A lone arginine, flanked by glutamates in a loop near the amino terminus, stood out on an otherwise acid-rich site of the target, a type II toxin-antitoxin system RelE/ParE family toxin from Chloroflexota (possibly a single domain of it). The binder was an antibody Fv, numbered sequentially along each chain. All structures and binding effects here, however plausible, were computed rather than measured.

Target sequence: MMLNERPEPVYEVKTASRRVERQLDKVDDEIYPKVAEAIESPADNPRPFGVKKLAGRVHRIRVGPYRIIYSIYDREKVVVIDKVDRRKERTHRQF

Starting design: VH: QVQLVQSGAEVQKPGASVKVSCKASGYTFLHYYINWVRQATGQGLEWMGWMDPEDGETGYAQKFQGRVTLTRNTSISTAYMELTSLRSEDTAVYYCATQRAIARGIDAHLEYWGQGTLVTVSS VL: DIQLTQSPSSLSASVGDSVTITCRASQGIKSRLAWYQQRPGKVPEVLIYAASKLASGVPSRFSGSGSGTDFTLTISSLQPEDVATYYCQKAYGYPLTFGQGTRLEIK

Co-folded model of the target and the binder:
């Protein structure tokens, strides 16, 4: 019997690009655990409480000053993290 | 129910190569990266590299760059580690281990481990 | 590369004791640190991930804490089966690195 069994996630969670990985590196240490949890949680439930559908398969979750934009691919059982950034930026775009 | 079953022990001479297999079962092969870690007798753990089974992308520890090659065959859920130009200091137990393919910059802990393969390099 | 230094290198304690093992990273790794137990003659097994999350099936007497550079593993109410070498591991990106290990023995 394996000691550390953990249920297989329902969805795989991937980053869209290395740019998203660099955005994650810039998240403040104090809030980082909550941001990481928000990125991991779609593996179990791709539409958790508080998620907002923006357009098509694109969704948003807010964690403190951060926004996490991700796309849900239900047939493939994949979530792709498209962006992680702070709300205060004036670079907001239409979704 | 998750299993990583590795190929048997190997004895090789200096300068030879070894290829260790790691057959996965009980989970979705493409949902986990495979990492390789070795341990010389009585010593600590040493990471060698990772491989994404979906597309075969790899990354290697600097120490092994140029000598290690990580591959897979997705149709049989099997990962491989080949180490070339063997030296006596390569004598170790070699493990394969899984890492969830969840935003790799978030958490790279190793969840399930194979039983290990002893590779002995001697004259 | 980020180095991990464990303290102590070895320790000996009695059943029922509380022991603490530390792991210090040379640079910040946020809260992305894992702890492994390797019992004599066995493969390593994950105990703790993300500094403080208990892996499935791991007894609650194990706990982890820390963020940034300073991390601890605590074993409360030590049991005979806890004889092992314990490793910390940087799980914040690549390369993965391990501490040198802490050998725990029971008196």
């Amino acid at each position: 019997m394996m000691l550390n069994e953990r249920p297989e996630p329902v969805y795989e969670v991937k980053t869209a690009s290395r740019r998203v990985e660099r955005q994650l590196d810039k998240v403040d240490d104090e809030i980082y655990p909550k941001v990481a949890e928000a990125i991991e949680s779609p593996a179990d439930n791709p539409r958790p409480f508080g998620v907002k559908k923006l357009a098509g398969r694109v969704h948003r979750i807010r964690v403190g000053p951060y926004r996490i934009i991700y796309s849900i691919y239900d047939r493939e059982k994949v979530v792709v993290i498209d962006k992680v950034d702070r709300r205060k930026e004036r670079t907001h775009r239409q979704f | 129910q998750v299993q990583l079953v590795q190929s048997g022990a190997e004895v090789q001479k200096p300068g030879a190569s070894v290829k260790v297999s790691c057959k996965a079962s009980g989970y979705t092969f493409l949902h986990y990266y495979i990492n390789w870690v070795r341990q010389a007798t009585g010593q600590g753990l040493e990471w060698m590299g990772w491989m994404d089974p979906e597309d075969g992308e790899t990354g290697y520890a600097q120490k092994f760059q140029g000598r290690v090659t990580l591959t897979r065959n997705t149709s049989i859920s099997t990962a491989y580690m080949e180490l070339t130009s063997l030296r006596s200091e390569d004598t170790a137990v070699y493990y394969c281990a899984t890492q969830r393919a969840i935003a790799r910059g978030i958490d790279a802990h190793l969840e399930y481990w194979g039983q290990g393969t002893l590779v002995t390099v001697s004259s | 590369d980020i180095q991990l230094t464990q303290s102590p290198s070895s320790l000996s304690a009695s059943v029922g004791d509380s022991v603490t093992i530390t792991c210090r990273a040379s640079q910040g790794i946020k809260s992305r640190l894992a702890w492994y137990q390797q019992r004599p003659g066995k493969v390593p097994e994950v105990l703790i991930y993300a500094a403080s999350k208990l892996a499935s099936g791991v007894p609650s007497r194990f706990s982890g804490s820390g963020s940034g550079t300073d991390f601890t593993l605590t074993i409360s109410s030590l049991q005979p089966e806890d004889v092992a070498t314990y490793y910390c591991q940087k799980a914040y990106g690549y390369p993965l690195t391990f501490g040198q290990g802490t050998r725990l023995e029971i008196k």

At the outset, the heavy chain met the target's loop from Arg6 to Pro9 and strand from Glu12 to Lys14, with CDR-H3 reaching the helix bearing Glu40. The light chain lay mainly around target Asp25 and Tyr32. Each step tested a substitution on the best design so far, the incumbent. Below, binder residues are labelled heavy-chain or light-chain at first mention in each step.

## Step 1: heavy-chain Asp107

According to the prediction, tyrosine in place of heavy-chain Asp107 made the binder worse at holding the target. This CDR-H3 aspartate had sat close to the like charge of target Glu40, so a neutral replacement might have brought relief. The variant, however, could not be placed reliably on the target, perhaps because the ring was too bulky.

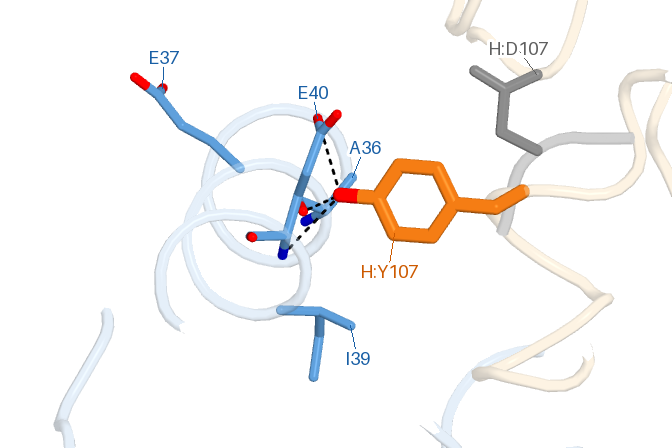
Tyrosine (new side chain, orange) in place of heavy-chain Asp107 (old side chain, gray), with target Ala36, Glu37, Ile39 and Glu40 in blue. In every panel, a dashed line is a polar contact in that particular model; the text goes by what most predictions agree on, which may be fewer bonds.

## Step 2: heavy-chain Ala103

With glutamate in place of heavy-chain Ala103, the binder was predicted to underperform the incumbent. The CDR-H3 alanine had formed a backbone-to-backbone hydrogen bond with target Val13, and the variant found no dependable binding mode. Such pairing draws the chains close together, probably leaving little room for a long, charged side chain.

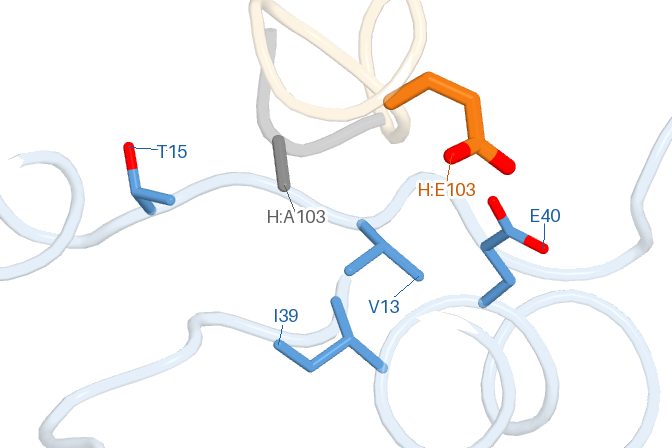
Glutamate in place of heavy-chain Ala103, overlaid on the earlier pose, with target Val13, Thr15, Ile39 and Glu40.

## Step 3: heavy-chain Glu54

Predicted binding with asparagine in place of heavy-chain Glu54 was far better than that of the incumbent. The CDR-H2 glutamate had formed a salt bridge with target Lys14, but lay close to target Glu12. The neutral amide hydrogen-bonded to Glu12 instead, while heavy-chain Asp55 took over the bridge. Turning a repulsion into a hydrogen bond likely explained the gain, and this variant became the incumbent.

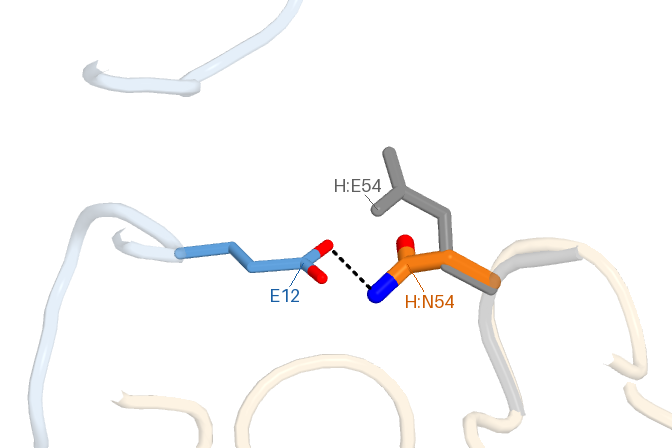
Asparagine in place of heavy-chain Glu54 beside target Glu12, with the old binder overlaid on the new pose.

## Step 4: heavy-chain His31

Tyrosine in place of heavy-chain His31 was a probable impairment to binding. The CDR-H1 histidine had rested against target Glu8, Pro9 and Val10, hydrogen-bonding to Glu8 and the Pro9 backbone. Tyrosine kept the packing without the hydrogen bonds, and heavy-chain Asp52 gained a salt bridge to target Lys14. These mixed changes did not establish the cause of the decline.

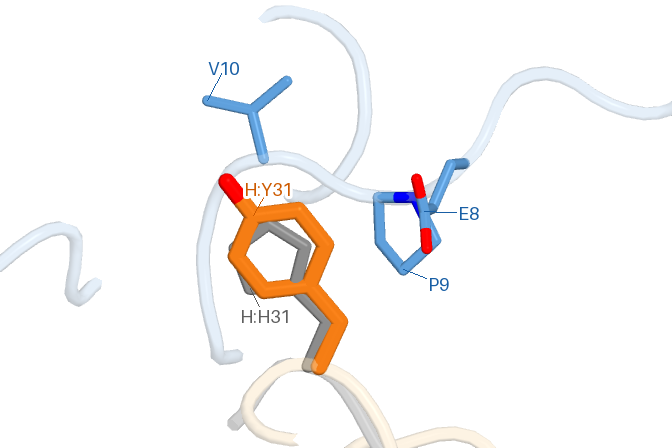
Tyrosine in place of heavy-chain His31, with target Glu8, Pro9 and Val10.

## Step 5: heavy-chain Ile102

Valine in place of heavy-chain Ile102 was expected to leave the binder about as able to bind the target. The CDR-H3 isoleucine had nestled against target Val13, Glu40 and Ala43, whereas the shorter valine reached only Glu40. The extra reach apparently added little, although the incumbent kept isoleucine.

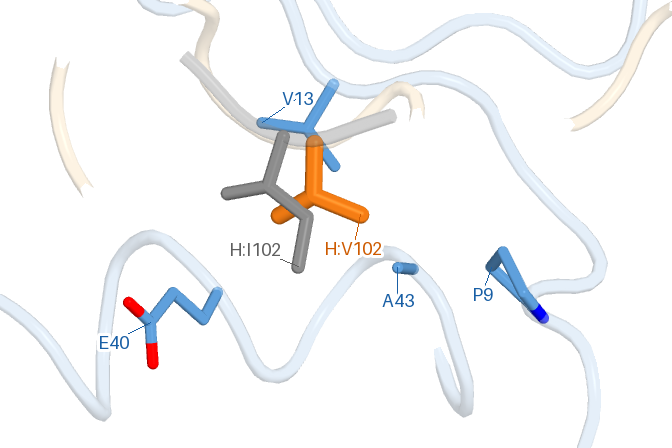
Valine in place of heavy-chain Ile102, with target Pro9, Val13, Glu40 and Ala43.

## Step 6: heavy-chain Asp55

In the prediction, serine in place of heavy-chain Asp55 made the binder neither better nor worse at holding the target. The CDR-H2 salt bridge to target Lys14 disappeared, and serine found no lasting partner. Ion pairs often repay little more than the cost of shedding water, which may have applied here. Aspartate stayed.

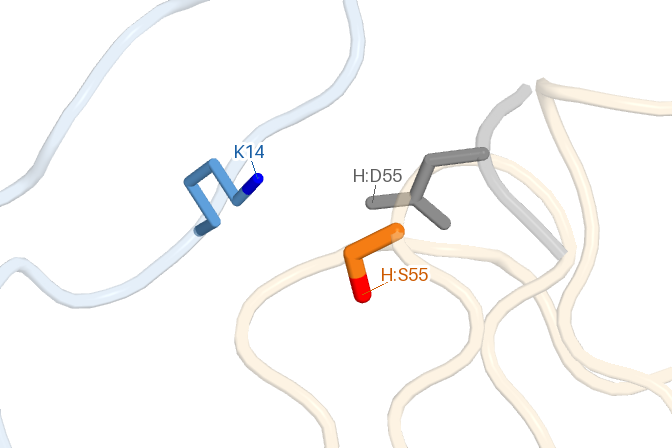
Serine in place of heavy-chain Asp55, with target Lys14.

## Step 7: heavy-chain Arg100

With leucine in place of heavy-chain Arg100, the modelled binder fell far short of the incumbent. Despite the nearby positive charge of target Arg6, this CDR-H3 arginine had packed against Arg6 and Pro9, hydrogen-bonded to the Pro7 backbone and formed a salt bridge with Asp44. Leucine preserved only the packing. Heavy-chain Tyr32 also lost touch with target Pro9, and light-chain Tyr49 with Arg6, suggesting that the arginine's polar tip had anchored the whole loop.

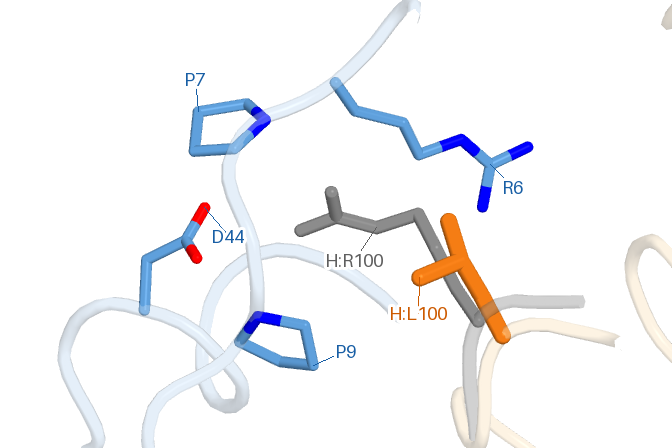
Leucine in place of heavy-chain Arg100, with target Arg6, Pro7, Pro9 and Asp44.

## Step 8: light-chain Lys30

Computed binding with arginine in place of light-chain Lys30 was worse than that of the incumbent. The CDR-L1 lysine had hydrogen-bonded to the backbone of target Asp25 and Val27, paired with Asp29, and lain against Asp25 and Tyr32. Arginine kept most of this and also reached the Leu24 backbone. Elsewhere, however, light-chain Tyr92 lost its hydrogen bond to Asp25, heavy-chain Tyr33 its hydrogen bond to Glu12, and heavy-chain Asp55 its bridge to Lys14. The larger head group may have shifted the binder.

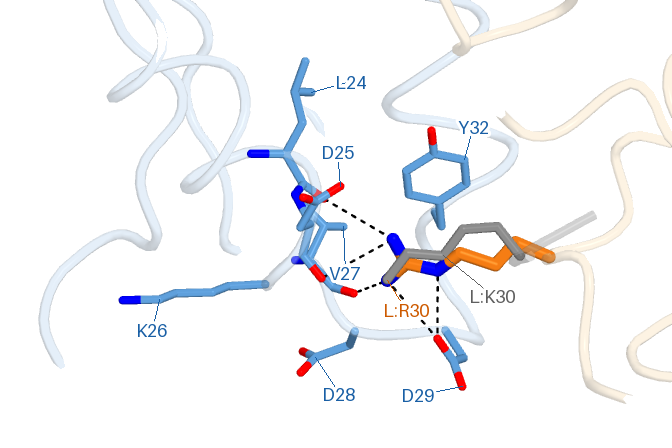
Arginine in place of light-chain Lys30, with target residues Leu24 to Asp29 and Tyr32.

## Step 9: heavy-chain Asp107

Glutamate in place of heavy-chain Asp107 probably impaired binding. The longer acid gained a salt bridge with target Arg6, but now pressed against target Glu40 while still carrying the same charge. Together with the tyrosine result, this suggested that the position was intolerant of side chains larger than aspartate.

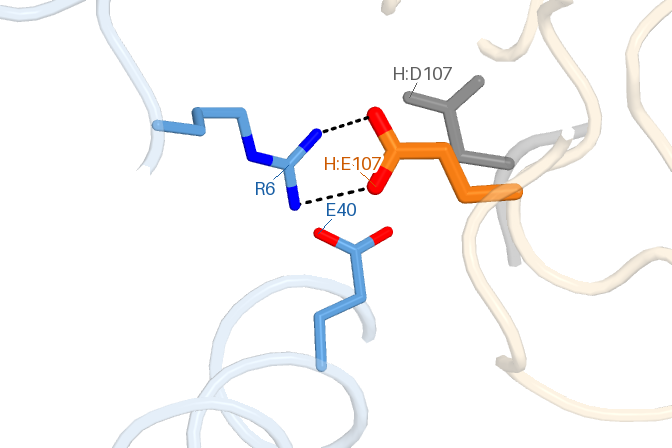
Glutamate in place of heavy-chain Asp107, with target Arg6 and Glu40.

## Step 10: light-chain Ser31

Asparagine in place of light-chain Ser31 was expected to leave the binder better able to bind the target. The CDR-L1 serine had only grazed target Pro33, whereas asparagine settled against its ring. The somewhat larger, still polar side chain plausibly filled a gap, and the substitution was carried forward.

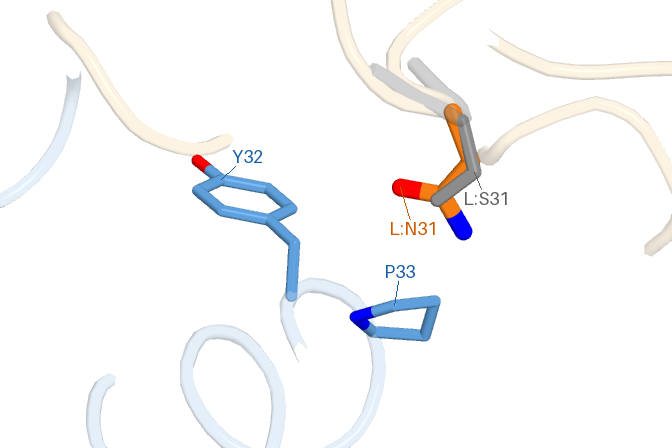
Asparagine in place of light-chain Ser31, with target Tyr32 and Pro33.

## Step 11: heavy-chain Ala101

According to the prediction, leucine in place of heavy-chain Ala101 weakened the binder's hold on the target. Both residues lay against target Glu12 and paired their CDR-H3 backbone with that of Val13. Heavy-chain Tyr112 and light-chain Ser56 even gained contact with target Asn4 and Glu5, respectively. The contacts thus left the decline unexplained.

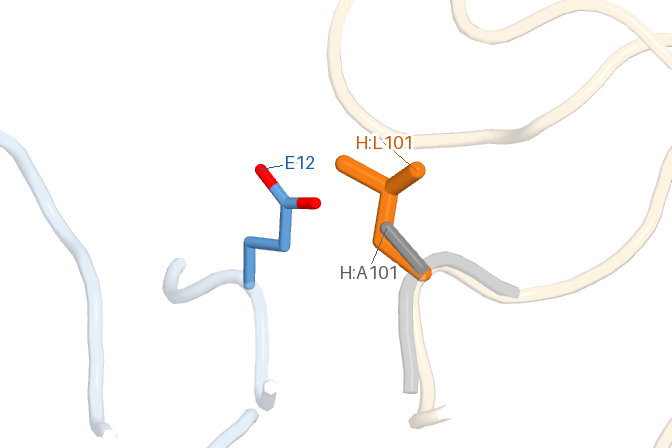
Leucine in place of heavy-chain Ala101, with target Glu12.

## Step 12: heavy-chain His31

With arginine in place of heavy-chain His31, the binder was predicted to outperform the incumbent. Arginine gave up the histidine's hydrogen bonds to target Glu8 and the Pro9 backbone, and lay along Glu8, Pro9 and Val10, while light-chain Ser56 came against target Glu5. Tyrosine had made similar local contacts with the opposite result, so neither packing nor lost hydrogen bonds explained the difference. Positive charge may have suited this acidic stretch, although no salt bridge appeared. This variant became the incumbent.

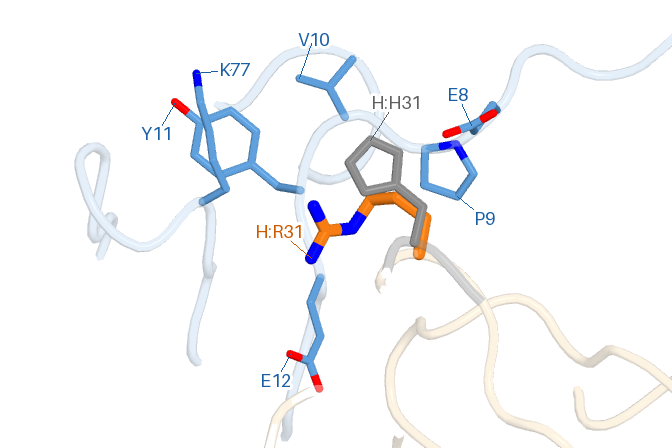
Arginine in place of heavy-chain His31, with target residues Glu8 to Glu12 and Lys77.

## Step 13: light-chain Arg32

Modelled binding with asparagine in place of light-chain Arg32 was on par with that of the incumbent. The CDR-L1 arginine had leaned on target Tyr32 and formed a salt bridge with Glu40. Asparagine lost the bridge but stayed against Tyr32 and hydrogen-bonded to it. Light-chain Asn31 also reached Tyr32, light-chain Tyr92 bonded to the target's Leu24 backbone, and heavy-chain Asp107 replaced heavy-chain Glu111 as the partner of target Arg6. Gains and losses apparently balanced, and arginine was retained.

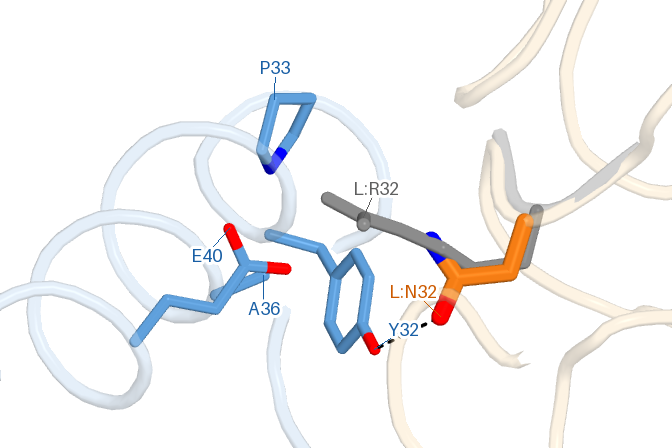
Asparagine in place of light-chain Arg32, with target Tyr32, Pro33, Ala36 and Glu40.

## Step 14: heavy-chain Thr28

Arginine in place of heavy-chain Thr28 was predicted to be a severe impairment to binding. The CDR-H1 threonine had hydrogen-bonded to target Glu8 through both backbone and side chain, and the variant yielded no trustworthy pose. Although opposite in charge to Glu8, arginine presumably could not reproduce the close geometry of a short hydroxyl side chain.

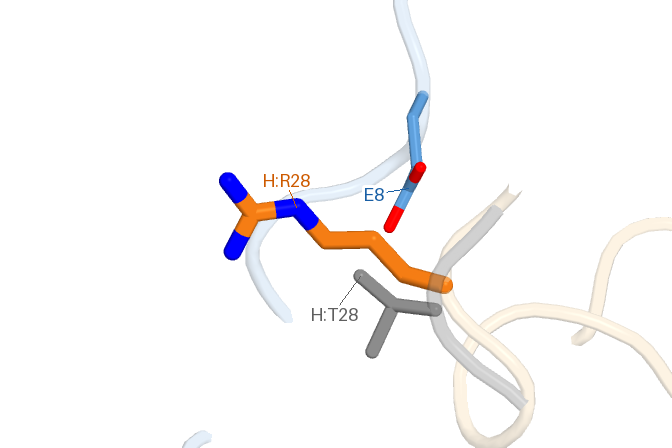
Arginine in place of heavy-chain Thr28, overlaid on the earlier pose, with target Glu8.

## Step 15: light-chain Arg32

Phenylalanine in place of light-chain Arg32 was expected to leave the binder far less able to bind the target. No reliable arrangement emerged to replace the arginine's contacts with target Tyr32 and Glu40. Because asparagine had been tolerated, loss of the salt bridge alone was an unlikely cause. More probably, a rigid ring unable to hydrogen-bond fitted poorly between these residues.

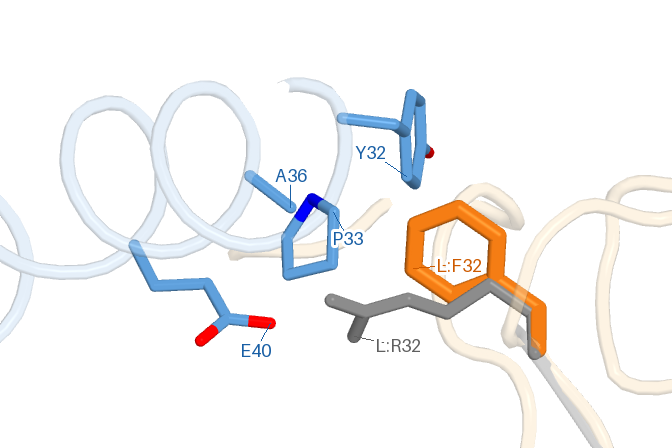
Phenylalanine in place of light-chain Arg32, overlaid on the earlier pose, with target Tyr32, Pro33, Ala36 and Glu40.

## Step 16: heavy-chain Arg100

In the prediction, threonine in place of heavy-chain Arg100 made the binder much worse at holding the target. The short side chain merely brushed target Arg6 and Pro9, and the links to the Pro7 backbone and Asp44 vanished. A new contact between light-chain Ser56 and target Asn4 did not compensate. As with leucine, the result pointed to a need for arginine's reach and charged tip.

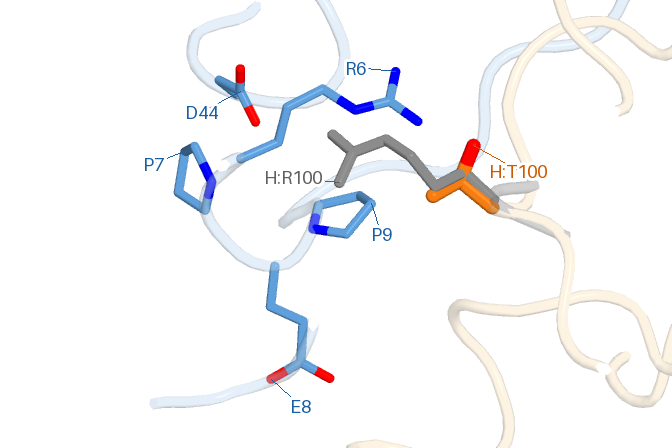
Threonine in place of heavy-chain Arg100, with target residues Arg6 to Pro9 and Asp44.

## Step 17: light-chain Tyr49

With aspartate in place of light-chain Tyr49, the modelled binder underperformed the incumbent. This framework tyrosine had rested against target Arg6, whereas aspartate made no persistent contact with the target. A broad aromatic surface apparently served the arginine better than a short acid that failed to pair with it.

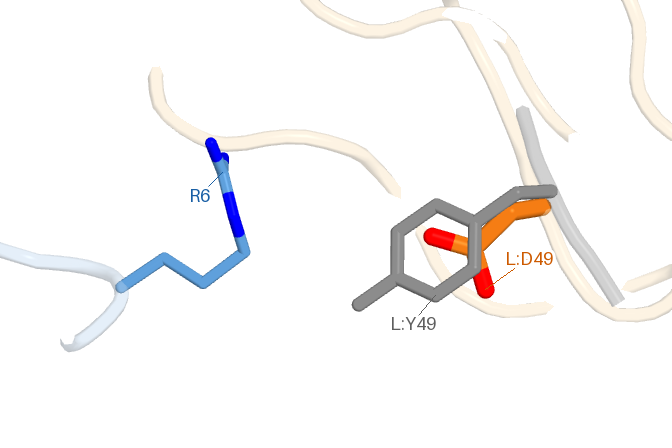
Aspartate in place of light-chain Tyr49, with target Arg6.

## Final design

The best design overall was that of step 12, with asparagine in place of heavy-chain Glu54, asparagine in place of light-chain Ser31 and arginine in place of heavy-chain His31. It had a confidently modelled interface and was predicted to bind far better than the starting design.

Final sequence: VH: QVQLVQSGAEVQKPGASVKVSCKASGYTFLRYYINWVRQATGQGLEWMGWMDPNDGETGYAQKFQGRVTLTRNTSISTAYMELTSLRSEDTAVYYCATQRAIARGIDAHLEYWGQGTLVTVSS VL: DIQLTQSPSSLSASVGDSVTITCRASQGIKNRLAWYQQRPGKVPEVLIYAASKLASGVPSRFSGSGSGTDFTLTISSLQPEDVATYYCQKAYGYPLTFGQGTRLEIK

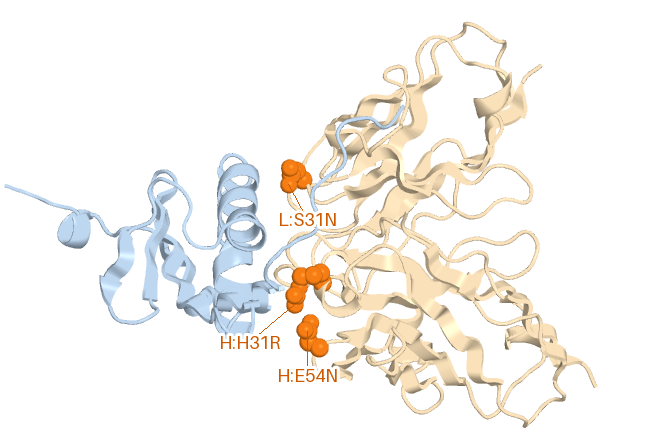
The whole final complex, with the target pale blue, the binder pale orange and the side chains that differ from the start as orange spheres.

## What the target wanted from a binder

The predictions favored a firm grip on the target's amino-terminal loop. This came from heavy-chain Arg100 reaching the Pro7 backbone and Asp44, heavy-chain Thr28 hydrogen-bonding to Glu8, heavy-chain Arg31 lying along Glu8 to Val10, and the ring of light-chain Tyr49 against Arg6. Along the strand, they favored a neutral amide at heavy-chain 54 facing target Glu12, and small residues at heavy-chain 101 and 103, where the backbone paired with Val13.

Around target Tyr32 and Pro33, the preferred light-chain residues were lysine at 30, asparagine at 31 and a hydrogen-bonding side chain, arginine or asparagine, at 32. Heavy-chain 55 tolerated serine, and heavy-chain 102 tolerated valine.

The predictions disfavored an acid at heavy-chain 54, larger side chains at heavy-chain 28, 101, 103 and 107, shorter uncharged ones at heavy-chain 100, tyrosine at heavy-chain 31, arginine at light-chain 30 and phenylalanine at light-chain 32. Opposite charge alone was a poor guide, as neither arginine at heavy-chain 28 nor aspartate at light-chain 49 was predicted to match the neutral side chain it replaced.